Antibody Fv designs against the S4 domain of tyrosine–tRNA ligase

The target was the S4 RNA-binding domain of Streptococcus pneumoniae tyrosine–tRNA ligase.

Target sequence: NNIVELLVSSGIVNSKRQAREDVQNGAIYVNGDRIQDLDYVLSDADKLENELTVIRRGKKKYFVLTY

Starting Fv, numbered sequentially along each chain: VH: QVQLVQSGAEVKKPGASVKVSCKASGYGYTSRIFNWMRQAPGQGLEWMGWIKRNNGKTTYADKFQGRVTFTLDTSISTAYMELSRLRSDDTAVYYCARKLQYLYMFEGISIWGQGTLVTVSS VL: DVVMTQSPLSLPVTLGQPASISCRSSQSLLYSDGVTELHWYLQKPGQSPQLLIYELSNRASGVPDRFSGSGSGTDFTLKISRVEAEDVGVYYCMQTRHKPYTFGQGTKLEIK

The two are predicted to dock like this:
Amino acid sequence: NNIVELLVSSGIVNSKRQAREDVQNGAIYVNGDRIQDLDYVLSDADKLENELTVIRRGKKKYFVLTY
Amino acid sequence: QVQLVQSGAEVKKPGASVKVSCKASGYGYTSRIFNWMRQAPGQGLEWMGWIKRNNGKTTYADKFQGRVTFTLDTSISTAYMELSRLRSDDTAVYYCARKLQYLYMFEGISIWGQGTLVTVSS
Amino acid sequence: DVVMTQSPLSLPVTLGQPASISCRSSQSLLYSDGVTELHWYLQKPGQSPQLLIYELSNRASGVPDRFSGSGSGTDFTLKISRVEAEDVGVYYCMQTRHKPYTFGQGTKLEIK
């Protein structure tokens, strides 16, 4: 799953078009780090203690992916 | 809670190299980026660069390009900064720092090591 | 490099009185997502820096609400509504919008 597909499948963003726009604008952060590469694929290094990943959308919207 | 514990103070001669370690320990989630800063005695803070835990990718401030190398040993949660061809004006306290998660947010670069004094004297 | 200019560099304050520290950047710190990448740190004597304010105006966890940050693209202010003895130290603004990341020169706050 690249970041665009993940944002849609997880329900964080409602469409691939909006997800691409948010990523390109720098509104998406993975574990505190801004991600602007549309082809970015989350890896095990993005899993905090192999338990969770924190996604930020915009200034204040936080989402937790659990594994 | 997470702590960053750095290696001890070092005294070096001009032309030598120094390698400072920074080990993460304790409970908590930190971002994958290790930042390195330094502070000369009586002076302000200076960012040296960072290294990403997930792929080892580095960014060095231009001032240090060619003299500094950041490395990682992920098996022991430790980052290293090596500065070569030391000069007297490299005398400083060197810090590693990372973002720490509080609740489910990452606020900023909030976790700093205790600092490592490197003294370069002839 | 983005130059961060603080004023004043020395700030003697009477206990209980307000204090204000200015920071100016040579380039805008606003990112395309609307986030301003300006942060404030306090370095107490003999300690590592501690984060006070991140991304312009957000107070870091554990920081008292007497600290507030504000500003616009290049002009920023840290305010302390009532200075306490534990606030003594050197305050730094830091930008993370442009590489290399840079700090202001510091403002030394002292109780007079």

All structures and outcomes described here were computed predictions, not experimental measurements.

1. Light D33Q replaced an aspartate that formed a salt bridge with target Arg34, hydrogen-bonded to target Tyr29 and, backbone to backbone, Asn25, and lay against target Gly26 and Ala27. Predicted engagement of the target waned. The mutant could not be placed reliably, but the lost negative charge beside Arg34 was a plausible cause.

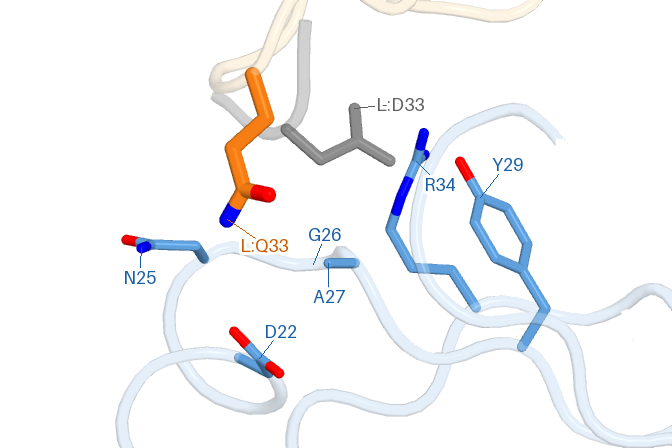
Light D33Q overlaid on the parent's pose near target Asn25, Tyr29 and Arg34, with the old side chain gray, the new one orange and target residues blue. Only one of the repeated predictions is pictured each time, with dashes for its possible hydrogen bonds; the description keeps to bonds found in a majority of the models.

2. Heavy N54S shortened a CDR-H2 residue that grazed target Tyr40 and Ala45. The mutant was predicted to bind about as well as the parent and was not kept. Serine brushed the same residues and target Asp46, probably too lightly to matter.

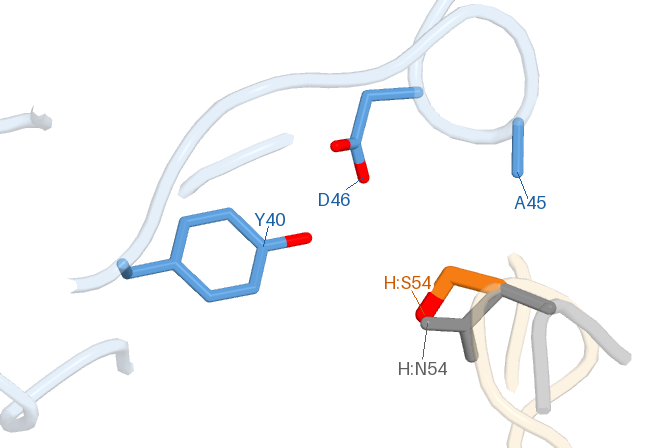
Heavy N54S beside target Tyr40, Ala45 and Asp46.

3. Heavy Y104V was combined with light Y31F, D33N and N58H. Heavy Tyr104 had rested on target Tyr62, light Tyr31 on target Arg34 and Gln36, and light Asp33 had paired with Arg34; light Asn58 had no lasting contact. The predicted effect on binding was unfavorable. No dependable pose emerged, although phenylalanine lacks the hydroxyl that probably bonded to Gln36, and asparagine cannot form a salt bridge.

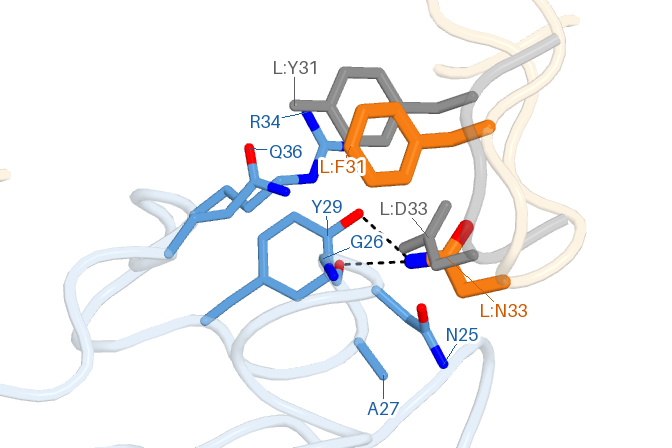
Light D33N and Y31F near target Tyr29, Arg34 and Gln36.

4. Heavy S31K came with light Y31K, D33E and E55H. Heavy Ser31 had skimmed target Asn31 and Asp33, light Tyr31 and Asp33 had both met target Arg34, and light Glu55 had paired with target Arg56. The modelled hold was far looser than the parent's. The binding geometry was uncertain, but making the light chain more positive opposite these arginines probably contributed.

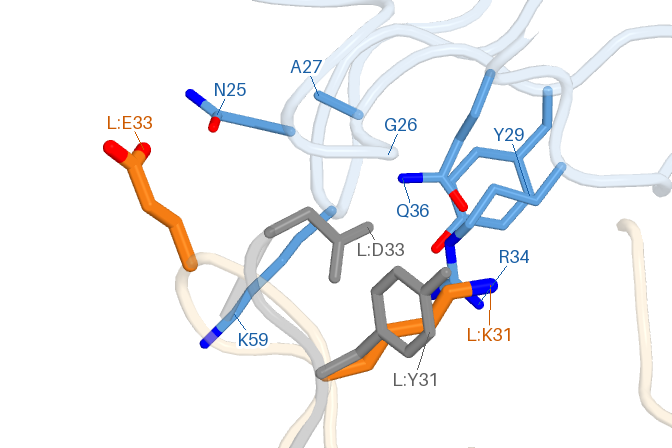
Light D33E and Y31K overlaid on the parent's pose near target Tyr29, Arg34, Gln36 and Lys59.

5. Heavy S31K and F106V were joined by light Y31T. Heavy Phe106 had nestled against target Asn31, Gly32, Leu48 and Val54, and light Tyr31 against target Arg34 and Gln36, while heavy Ser31 was peripheral. The set was predicted to destabilize the complex greatly. With no trustworthy pose, the loss of aromatic surface could only be suspected as the reason.

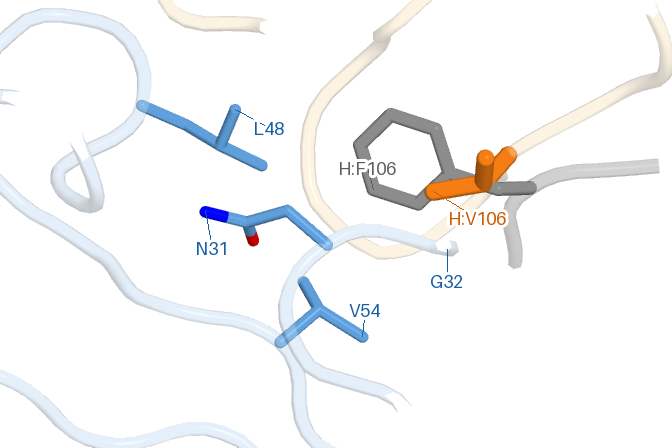
Heavy F106V with target Asn31, Gly32, Leu48 and Val54.

6. Heavy K99D accompanied light Y31W and E37Q. Heavy Lys99 had hydrogen-bonded to the backbone of target Gly32, and light Glu37 had formed a salt bridge with target Arg34, which light Tyr31 also touched. Computed engagement fell sharply. The new contacts were unresolved; either charge change could have been costly, and the tryptophan's effect could not be separated from theirs.

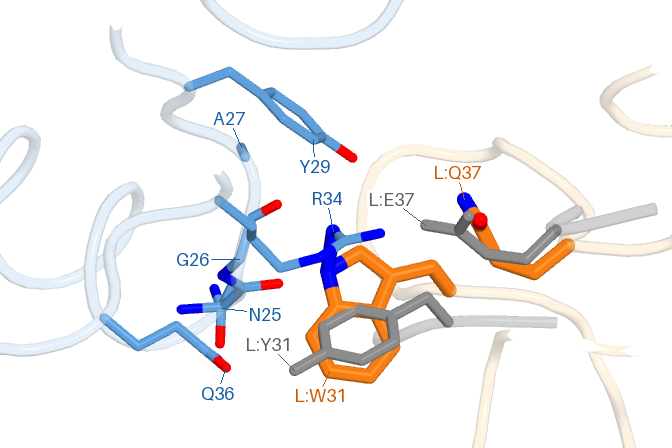
Light Y31W and E37Q near target Tyr29, Arg34 and Gln36.

7. Heavy I33K replaced an isoleucine lying against target Asp33. The mutant was expected to bind about as well, so the parent stayed. Lysine formed a salt bridge with that aspartate, and heavy Arg32 gained a hydrogen bond to target Tyr40. The cost of stripping water from the charges may have cancelled the benefit.

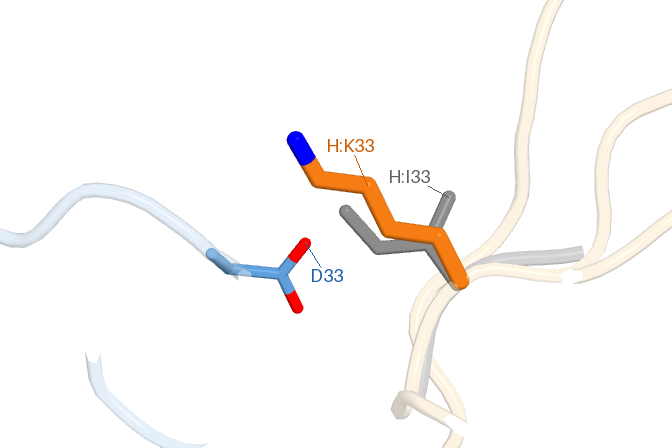
Heavy I33K beside target Asp33.

8. Heavy R53E, N54S and M105K were combined with light S32A. Heavy Arg53 had no stable contact, heavy Asn54 had grazed target Tyr40 and Ala45, heavy Met105 had leaned on target Tyr62, and light Ser32 had bonded to the backbone of target Asn25. The predicted effect on binding was favorable, and this mutant became the parent. Heavy Ser54 now hydrogen-bonded to target Tyr40 and Ser43, heavy Glu53 just reached Ala45, heavy Lys105 stayed on Tyr62, and light Ala32 sat against Asn25. Elsewhere, heavy Lys99 paired with target Asp33, and heavy Tyr27 and Arg32 met target Glu49 and Leu48, respectively. Because N54S alone had been neutral, the gain presumably needed at least one of the other substitutions.

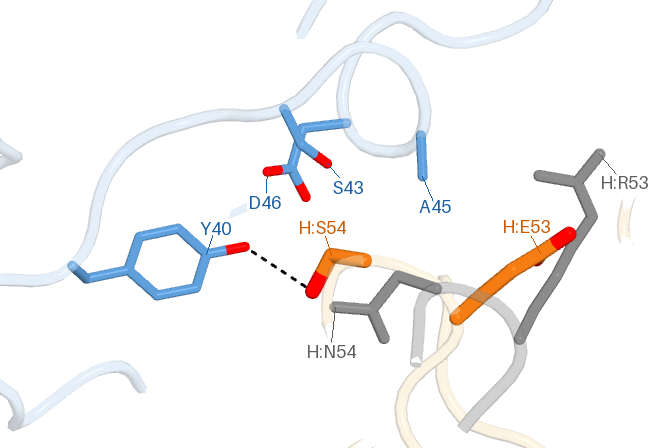
Heavy N54S and R53E near target Tyr40, Ser43, Ala45 and Asp46.

9. Heavy R32K and I33F came with light Y31V. Heavy Arg32 had hydrogen-bonded to target Asp33 and Ala45 and touched Leu48, heavy Ile33 had met the same aspartate, and light Tyr31 had covered target Gly26, Arg34 and Gln36. The predicted hold became far looser. Heavy Phe33 still met the aspartate, but heavy Lys32 made no persistent contact, light Val31 lost Gln36, and heavy Tyr27 and Tyr29 lost contacts along target Glu49 to Leu52. A disturbed CDR-H1 may explain much of the drop.

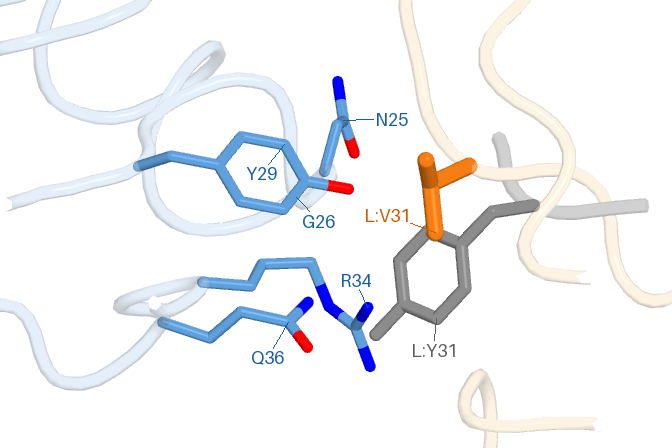
Light Y31V near target Gly26, Arg34 and Gln36.

10. Heavy R32H changed only the arginine that contacted target Asp33, Ala45 and Leu48. It destabilized the modelled complex. Histidine kept the bond to the Ala45 backbone but not the other contacts, while heavy Tyr27 left target Glu49 and heavy Ser54 lost its bond to target Tyr40. Arginine's combination of reach and a broad, flat tip may have seated the loop as neither histidine nor lysine could.

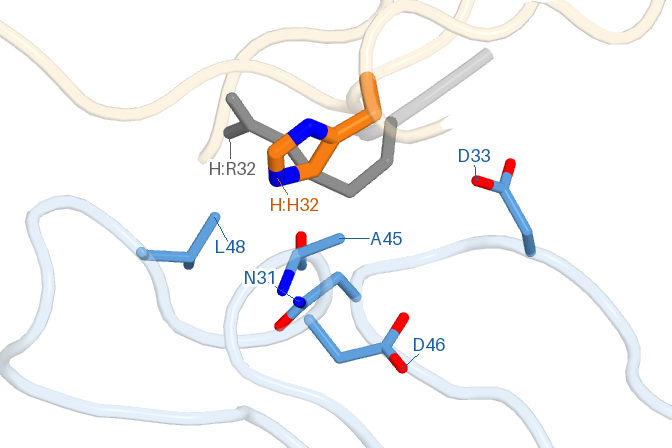
Heavy R32H near target Asp33, Ala45 and Leu48.

11. Light E55Y replaced the glutamate paired with target Arg56. Predicted engagement weakened. Tyrosine found no lasting partner, heavy Lys105 left target Tyr62, and heavy Phe106 lost target Asn31 and Leu48. Heavy Gln101 picked up those last residues, but apparently could not make up for the missing salt bridge and the altered CDR-H3 packing.

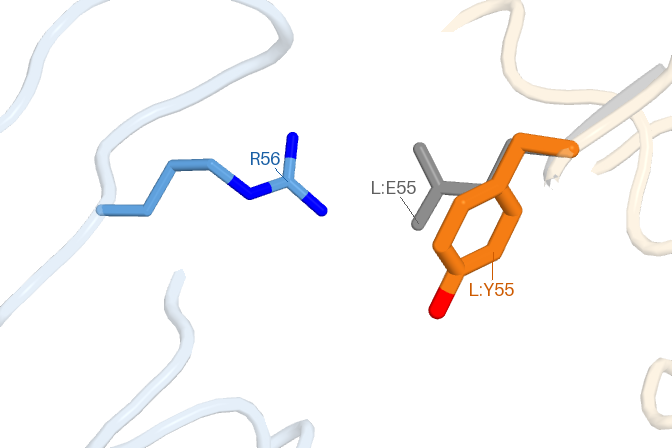
Light E55Y beside target Arg56.

12. Heavy Q101M altered a CDR-H3 residue in glancing contact with target Val54. The mutant was predicted to bind better and became the parent. Methionine only brushed target Leu52 and Val54. Heavy Tyr104 gained target Val64, heavy Lys52 replaced Lys99 in the salt bridge to target Asp33, and heavy Tyr27 left target Glu49. A nonpolar side chain probably suited this hydrophobic patch, although its own contacts explained little.

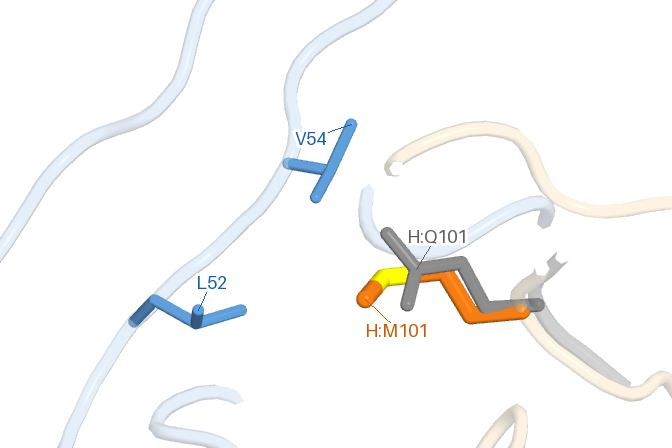
Heavy Q101M near target Leu52 and Val54.

13. Heavy S54N restored asparagine where the serine's backbone had bonded to target Ser43. The computed effect on binding was negligible, and serine was retained. Asparagine bonded to target Tyr40 instead, apparently an even trade.

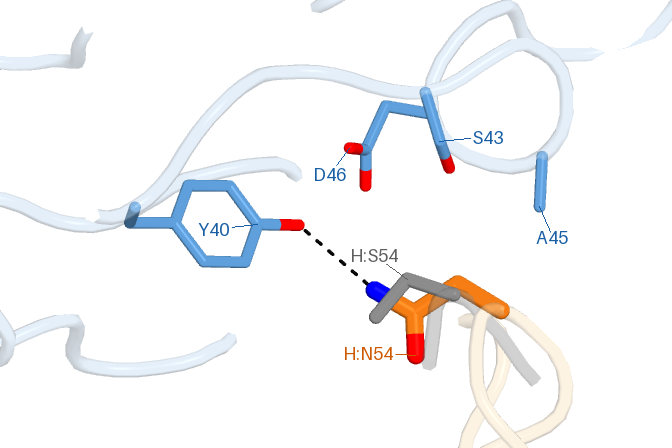
Heavy S54N near target Tyr40, Ser43, Ala45 and Asp46.

14. Heavy S54H was combined with light Y31W and A32L. Heavy Ser54 had bonded to target Ser43, light Tyr31 had contacted target Arg34 and Gln36, and light Ala32 had skimmed target Asn25. The predicted hold tightened, and all three substitutions were carried forward. Heavy His54 hydrogen-bonded to target Tyr40, Ser43, Asp46 and the Val41 backbone, and lay against Tyr40, Leu42 and Ser43. Light Trp31 bonded to the Asn25 backbone and covered target Gly26, Arg34 and Gln36, while light Leu32 pressed on Asn25. Heavy Tyr27 and Gly28 also engaged target Glu49. The larger side chains probably filled the interface better, though none could be credited alone.

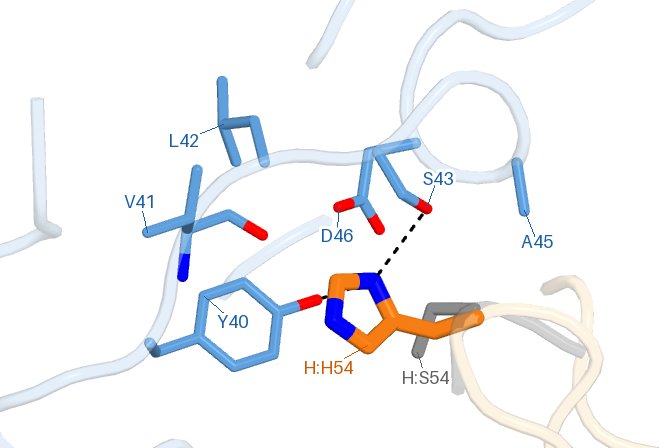
Heavy S54H with target Tyr40, Val41, Leu42, Ser43 and Asp46.

15. Heavy K105R exchanged the lysine resting on target Tyr62. The predicted stability of the complex was essentially unchanged, and the parent was kept. Arginine rested on the same ring, as methionine had earlier, suggesting that a long side chain mattered more than its tip.

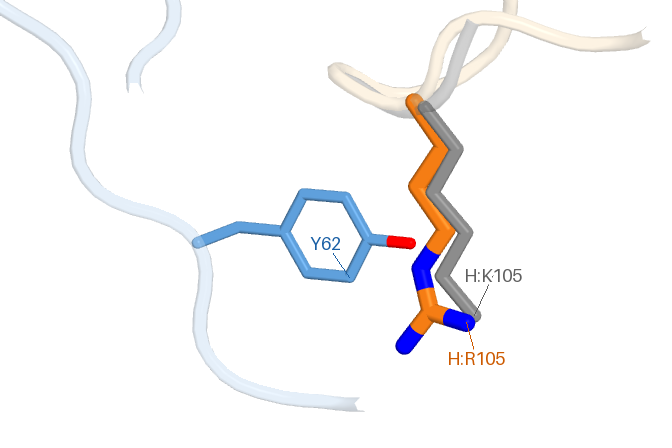
Heavy K105R beside target Tyr62.

The best design was mutant 14, predicted to bind far better than the starting Fv, with a confidently modelled interface. It carried heavy R53E, N54H, Q101M and M105K, and light Y31W and S32L.

Final sequence: VH: QVQLVQSGAEVKKPGASVKVSCKASGYGYTSRIFNWMRQAPGQGLEWMGWIKEHNGKTTYADKFQGRVTFTLDTSISTAYMELSRLRSDDTAVYYCARKLMYLYKFEGISIWGQGTLVTVSS VL: DVVMTQSPLSLPVTLGQPASISCRSSQSLLWLDGVTELHWYLQKPGQSPQLLIYELSNRASGVPDRFSGSGSGTDFTLKISRVEAEDVGVYYCMQTRHKPYTFGQGTKLEIK

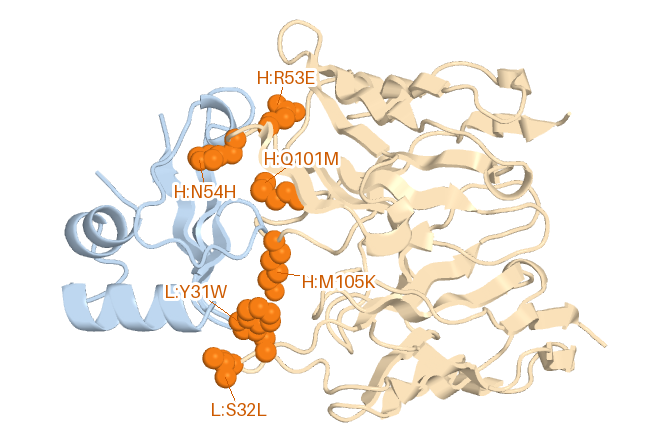
The final complex, with the target pale blue, the binder pale orange and side chains that differ from the start as orange spheres.

Overall, the predictions favored acidic light-chain residues opposite the target's arginines: Asp33 and Glu37 at target Arg34, and Glu55 at target Arg56. Of these, light Asp33 and Glu55 were supported by single substitutions, as were heavy Arg32 near target Leu48 and nonpolar heavy Met101 near target Leu52 and Val54. Evidence from combined substitutions favored large aromatics at light 31 and heavy 106, leucine at light 32, and a histidine at heavy 54 that both packed and hydrogen-bonded along target Tyr40 to Asp46. Heavy 105 accepted different long side chains against target Tyr62, and heavy 33 tolerated lysine.

The predictions argued against neutralizing the light-chain acids or replacing heavy Arg32 and, less certainly, against shrinking the interface aromatics or reversing the charge of heavy Lys99. An added salt bridge did not by itself ensure tighter predicted binding.